Q: The target is a response regulator transcription factor from Streptomyces sp. RTd22, possibly just one domain of it.

Target sequence: MTAPHRTEDMRLRRRSAMTPSNVESEGFSVTTRGPGRPRLSSRERDSLQLMARGMTTAEAAAELDVMVATVTKHLMHASGKLGCDDRAAMVHEAYRLLELDPPEQSAEWDEVIITARQHYVLQRLANGQTVMPDEERALMAVLDARSRSHLITRGWQIGRLSSARQETPSPTASQVPRGQEISTRVR

Starting minibinder sequence: MSLVDEIGEFIKEKMKEPDMEKGMEETKEFLREKIGGMPQSEKVRVIEELQEKVIEIAAKLELEGPPEAEPKIFDFFVRVMKFLMELLQ

The two are predicted to dock like this:
Amino acid sequence: MTAPHRTEDMRLRRRSAMTPSNVESEGFSVTTRGPGRPRLSSRERDSLQLMARGMTTAEAAAELDVMVATVTKHLMHASGKLGCDDRAAMVHEAYRLLELDPPEQSAEWDEVIITARQHYVLQRLANGQTVMPDEERALMAVLDARSRSHLITRGWQIGRLSSARQETPSPTASQVPRGQEISTRVR
Amino acid sequence: MSLVDEIGEFIKEKMKEPDMEKGMEETKEFLREKIGGMPQSEKVRVIEELQEKVIEIAAKLELEGPPEAEPKIFDFFVRVMKFLMELLQ
């Protein structure tokens, strides 16, 4: 069942009334926190969107008809506003906060299946956490992703990442395949 | 070369370091040594100029390097920018 009836009740996610106004004064330079969440500018959103689609920074600069350094600067400002140092985590957070529109689910991806381990790896990447390089490469291959940021978009496309609160479990088991009852907090 | 240019070249070399954590620690040490003892007004001027320089360096490395290196370059870059702001505290 890939097309559940979900018409008007989807309005629950439009709680934009809880979004505060933009930070308007440069004098506040408080991008790392701030009492209200500053909004991404349109240029910051455009740059991040292109990263989420798998473009390199150079490709994004060409698409937007700007210098590469301009894209880098916009991504840095978005990093500060989203509170994420990692580009893939920025994409995930931007989707969660509706700063970017989450990707449309597509029938082409309805049959894609990832293992529980791969799902865990995907969640770690979405939270800006370290994963084993070979696991990341394998997951990128399975989900046909061009980059780590694109992999996050793929995770949203297949319904394995969502706006639900993303508390990754403590990495108690160092991510070895050991059943889920490994409750120690070890990395 | 100027102080900003000297610091920029150091950061550029550490952005290429395969061990990002080691490169970041060495960069923090270098920045503390070169900037940490400055009077506050001088820190502000140097760090603002340096931030623009580091943006250009990161962008150039992303342009010239392989695409798979971009996430690490960006991550290192963001950490450097945050540390520069911490030095201003």

Where is the site?

A: It spans the target's helical residues Thr57, Ala58, Val68, Ala69, Thr72, Lys73, Leu75, Met76, Ser79, Arg87, Met90 and Arg148, plus loop residues Thr56, Asp85 and Asp86. The binder faces it with helices 3 and 4. All structures and binding effects here are model predictions, not experimental findings.

Q: Each variant is built on the best design so far, the template. How does E70L compare with the starting template?

A: Its predicted affinity falls short. The binder's Glu70, in helix 4, packs against the target's Thr56 and Thr57, hydrogen-bonds to Thr57 and forms a salt bridge with Arg87. Leucine can make neither polar link and keeps no steady contact. New packing elsewhere apparently cannot compensate, so Glu70 stays.

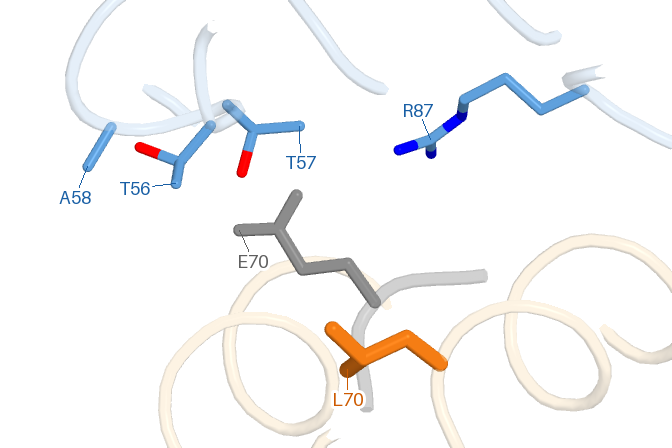
E70L, with the old side chain gray, the new one orange, and target residues Thr56, Thr57, Ala58 and Arg87 blue. Each close-up shows one of several predicted models, with close polar atoms joined by dashes; the text follows the consensus of the predictions, so the two can differ.

Q: What would you expect from A59L?

A: Expect much weaker binding. The binder's Ala59, in helix 3, nestles against the target's Val68 and Ala69. With leucine, no reliable bound arrangement emerges, which suggests too little room for a larger side chain.

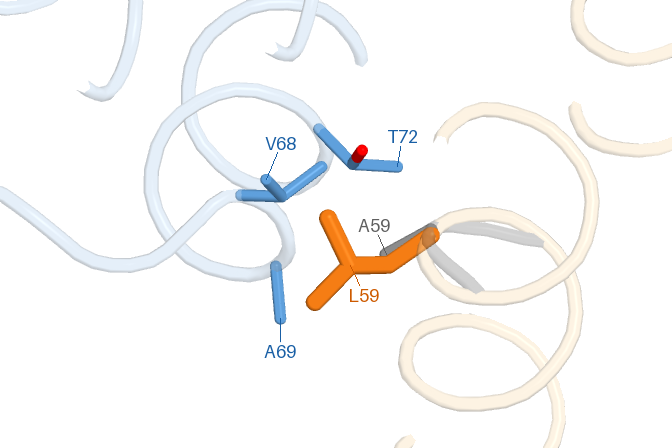
A59L laid onto the template's pose, near target Val68, Ala69 and Thr72.

Q: Does the binder bind better with F77Y?

A: No, it is predicted to be far worse. The binder's Phe77, in helix 4, rests on the target's Thr72 and Met76. The tyrosine variant cannot be placed with confidence; perhaps its added hydroxyl finds neither space nor a partner.

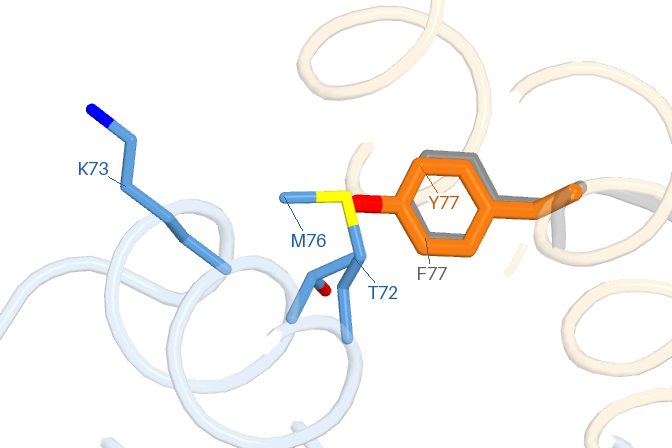
F77Y laid onto the template's pose, near target Thr72, Lys73 and Met76.

Q: Does K82Y weaken or strengthen binding?

A: It weakens predicted binding. The binder's Lys82, in helix 4, gives up a salt bridge with the target's Asp85, and tyrosine instead touches Gly80 and hydrogen-bonds to its backbone. The binder's Pro67 and Glu70 also slip off target Thr56, so the trade seems unfavorable.

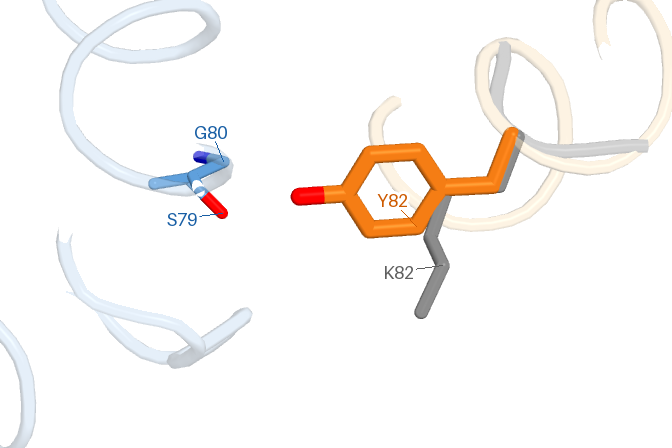
K82Y near target Ser79 and Gly80, with the old binder laid onto the new pose.

Q: How does F74Y measure up against the template?

A: It falls far short in predicted affinity. The binder's Phe74, in helix 4, sits among the target's Leu75, Met76, Arg87 and Met90. Tyrosine leaves the pose uncertain, probably because this largely nonpolar pocket accommodates a hydroxyl poorly.

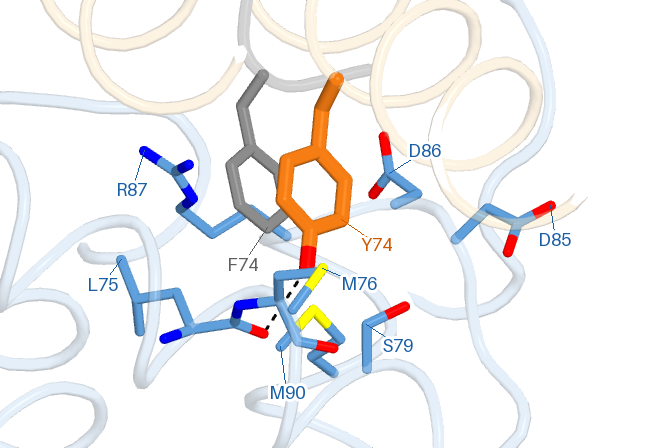
F74Y amid target Leu75, Met76, Ser79, Asp85, Asp86, Arg87 and Met90.

Q: What should I expect from I73V?

A: Weaker binding, likely. Neither isoleucine nor valine at this helix 4 position steadily touches the target, so the contacts offer no explanation. Losing a methyl group might loosen the binder's own packing.

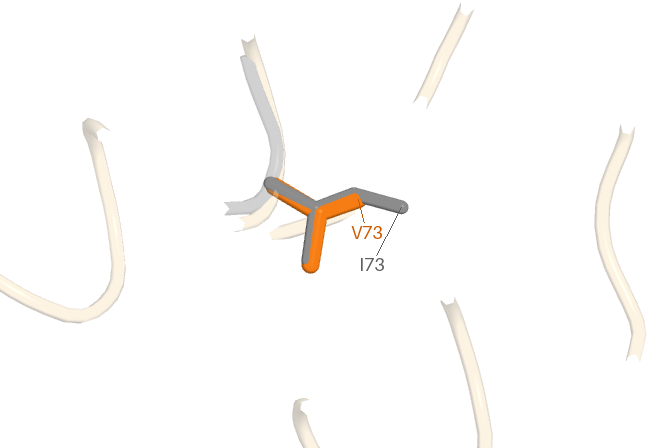
I73V with the old binder laid onto the new pose and no target residue close enough to draw.

Q: Is binding better with I55V?

A: No, the prediction is worse. The binder's Ile55, in helix 3, lies against the target's Ala69 and Lys73. Valine keeps the same partners but, being smaller, may fill the space less well.

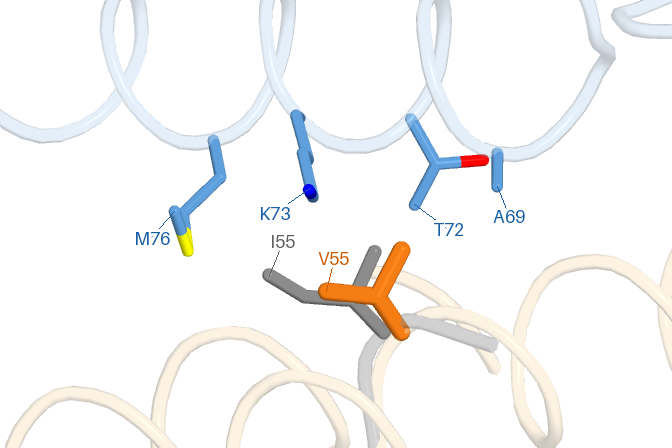
I55V beside target Ala69, Thr72, Lys73 and Met76.

Q: Does L63E weaken binding or strengthen it?

A: It strengthens it, the model predicts. The binder's Leu63, in helix 3, only grazes the target's Ala58, whereas glutamate packs against Val68. Its carbon stem may supply that contact while the charged tip stays in water. This variant becomes the template.

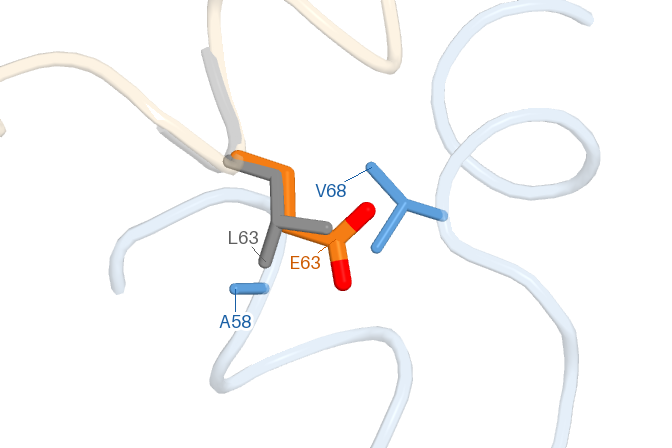
L63E beside target Ala58 and Val68.

Q: How does E62M compare with that template?

A: It outperforms it in predicted affinity. The binder's Glu62, in helix 3, hydrogen-bonds to the target's Thr57 and Thr72 and pairs with Arg87. Methionine simply packs on Thr72, and the binder's Phe74 loses touch with target Met76. Burying a charge means stripping away water, so those polar bonds may have cost more than they returned. E62M joins L63E in the template.

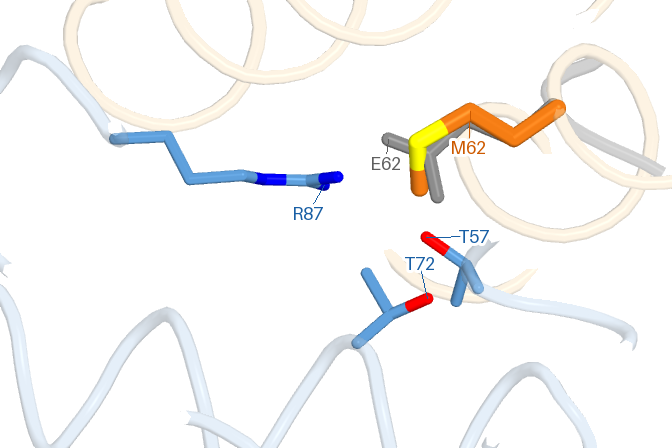
E62M beside target Thr57, Thr72 and Arg87.

Q: What would you expect with R79Y?

A: Expect weaker binding. The binder's Arg79, in helix 4, just brushes the target's Asp85, and tyrosine makes no lasting contact. A positive charge near that acidic loop may help even without a firm bond.

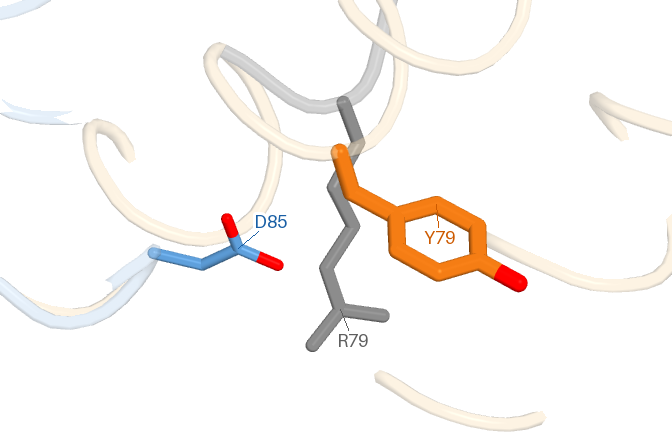
R79Y near target Asp85.

Q: Does F74L make for better binding?

A: No, far worse in the prediction. The binder's Phe74 reaches the target's Leu75, Arg87 and Met90, but leucine retains only Arg87. The binder's Glu70 also loses its salt bridge to that arginine. Taken with F74Y, this suggests the pocket needs a full ring without a polar tip.

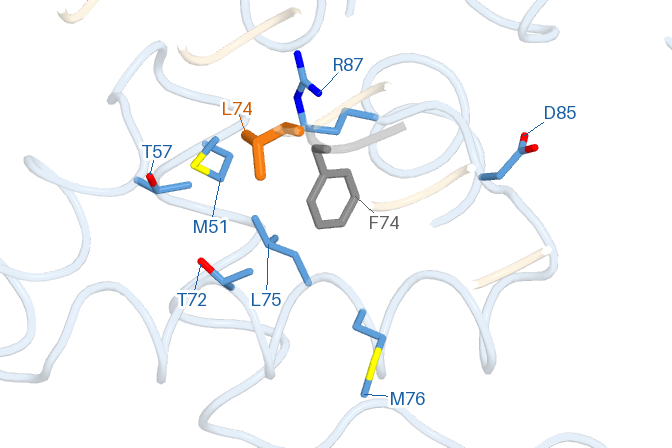
F74L amid target Met51, Thr57, Thr72, Leu75, Met76, Asp85 and Arg87.

Q: Does A59E strengthen or weaken binding?

A: It sharply weakens predicted binding, and no dependable pose is found. Glutamate would bring both bulk and charge to where the binder's alanine meets the target's nonpolar Val68 and Ala69.

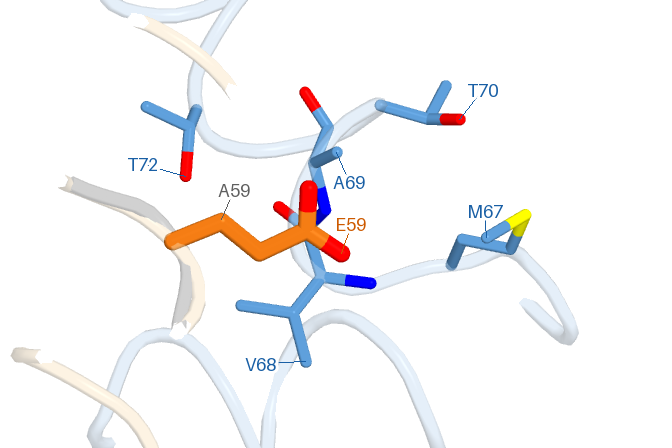
A59E laid onto the template's pose, near target Met67, Val68, Ala69, Thr70 and Thr72.

Q: Where does I55Y stand against the template?

A: Far below it in predicted affinity. Unlike the binder's Ile55, tyrosine misses the target's Ala69, touching Lys73 and Met76 instead. With valine also unfavorable, this spot seems to suit isoleucine's particular size and shape.

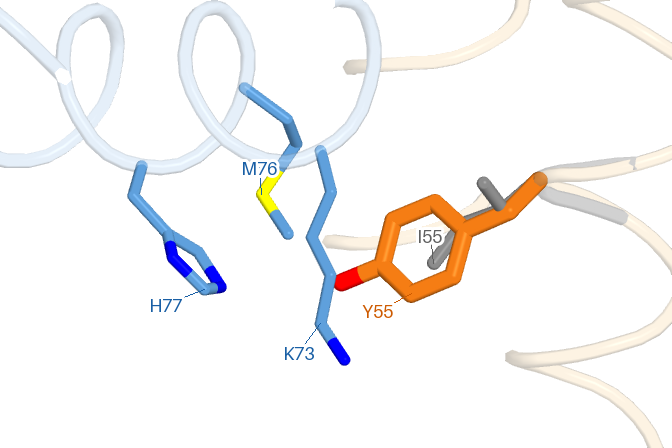
I55Y near target Lys73, Met76 and His77, with the old binder laid onto the new pose.

Q: What would you expect if A59M were applied?

A: Much weaker binding, probably. Alanine's fit against the target's Val68 and Ala69 gives way to an unresolved pose. Methionine is flexible and nonpolar, so size again looks like the obstacle.

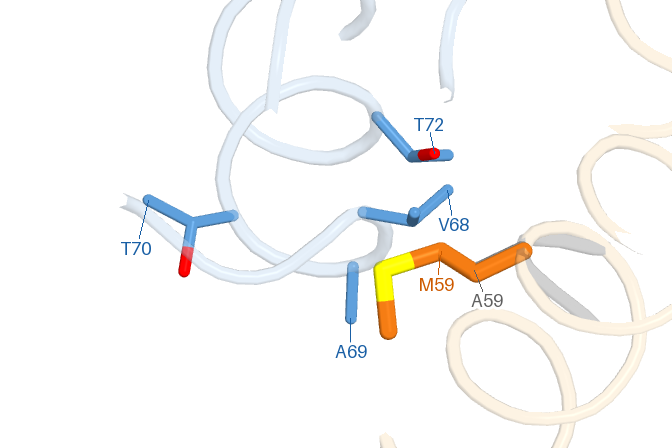
A59M laid onto the template's pose, near target Val68, Ala69, Thr70 and Thr72.

Q: Does the binder do better with P67Y?

A: No, predicted binding is much worse. Tyrosine touches the target's Thr56 just as the binder's Pro67 does, in helix 4. Farther away, however, the binder's Phe77 leaves target Thr72 and Met76, and its Glu52 loses a salt bridge to target Lys73. Proline's compact, rigid ring may help set the helix's position.

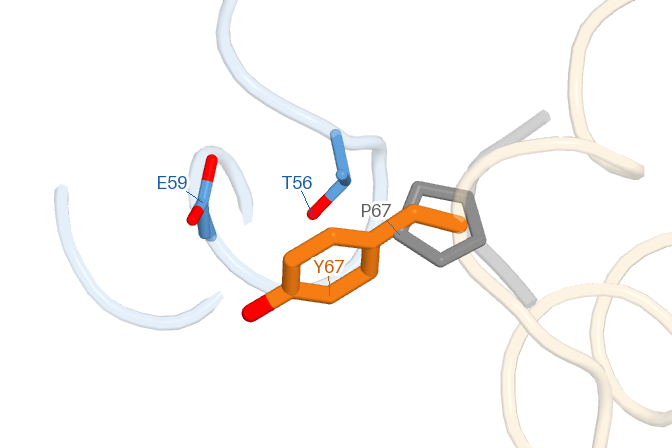
P67Y beside target Thr56 and Glu59.

Q: Does A59N weaken or strengthen binding?

A: It greatly weakens it, by prediction. Asparagine keeps the target's Ala69 and gains a hydrogen bond to Thr72, but loses Val68, while the binder's Ile55 comes off target Ala69. Every replacement tried for Ala59 is larger, and a new hydrogen bond apparently cannot offset the crowding.

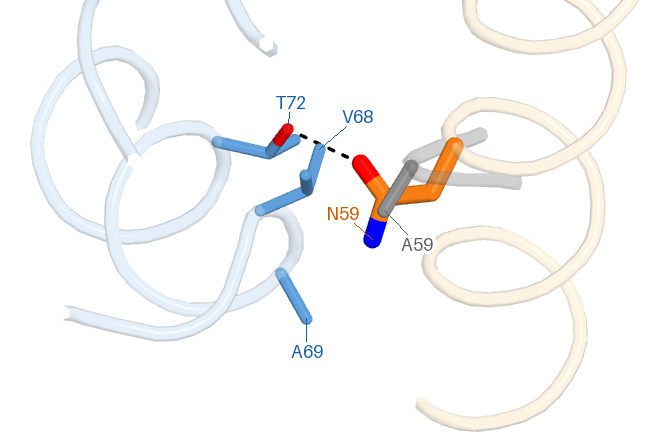
A59N beside target Val68, Ala69 and Thr72.

Q: How does D75Q compare with the template?

A: It comes out ahead in predicted affinity. The binder's Asp75, in helix 4, sits near the target's Asp86, negative beside negative. Neutral glutamine removes that likely repulsion, packs on target Asp85 and hydrogen-bonds to it. The binder's Arg79 takes over the Asp85 salt bridge from Lys82, and its Phe74 regains target Met76. The template now includes D75Q.

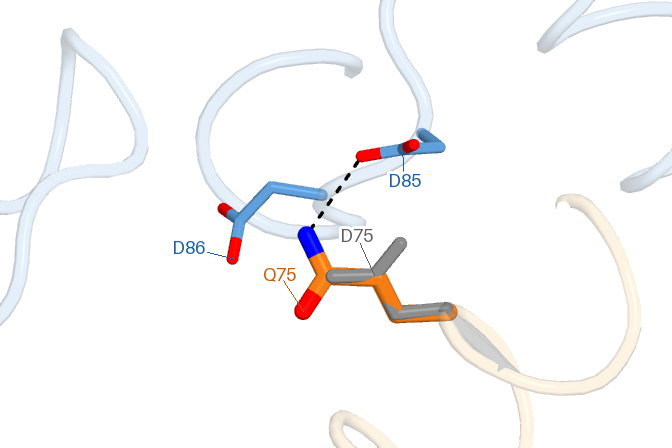
D75Q near target Asp85 and Asp86, with the old binder laid onto the new pose.

Q: What would you expect from R79K?

A: Expect roughly unchanged binding. Lysine preserves both the packing and the salt bridge that the binder's Arg79 makes with the target's Asp85, so either positive side chain seems to serve. The template keeps arginine.

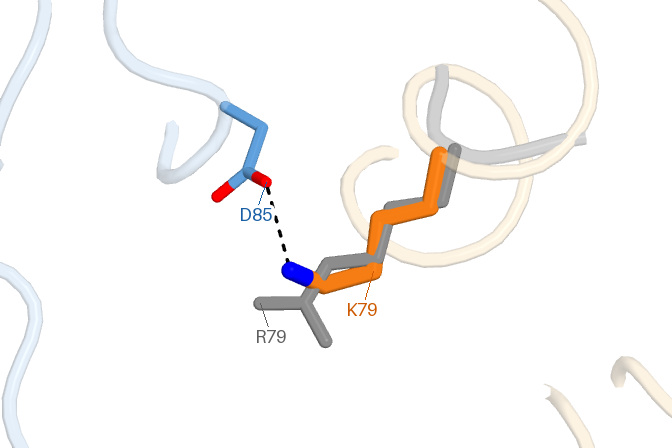
R79K beside target Asp85.

Q: Which design is best overall?

A: The one carrying the mutations E62M, L63E and D75Q. It is predicted to bind far better than the start, with a confidently modelled interface.

Final sequence: MSLVDEIGEFIKEKMKEPDMEKGMEETKEFLREKIGGMPQSEKVRVIEELQEKVIEIAAKLMEEGPPEAEPKIFQFFVRVMKFLMELLQ

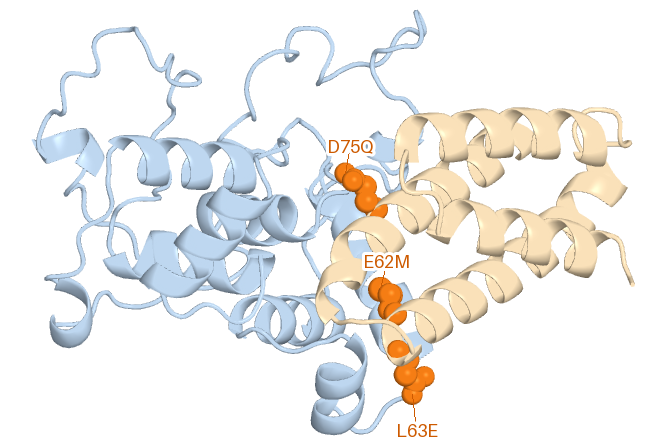
The final complex, with the target pale blue, the binder pale orange and the side chains that differ from the start as orange spheres.

Q: What does this target want from a binder?

A: The predictions favor a closely fitted nonpolar center. On binder helix 3, that means little Ala59 against target Val68 and Ala69, with Ile55 against target Ala69 and Lys73. Binder Met62 suits target Thr72, and binder Glu63 suits target Val68. On helix 4, they favor Phe74 in the pocket by target Leu75 and Met90, and Phe77 on target Thr72 and Met76, with binder Val78 and Met81 supplying further, untested packing.

Around that center, they favor binder Pro67 at target Thr56 and binder Glu70 at target Thr57 and Arg87. The target's acidic loop prefers neutral, polar Gln75 and arginine or lysine at binder position 79.

They argue against enlarging the binder's Ala59, resizing Ile55, trimming Ile73 or Phe74, swapping in tyrosine at any position tried, or placing a negative charge beside the target's Asp85 and Asp86.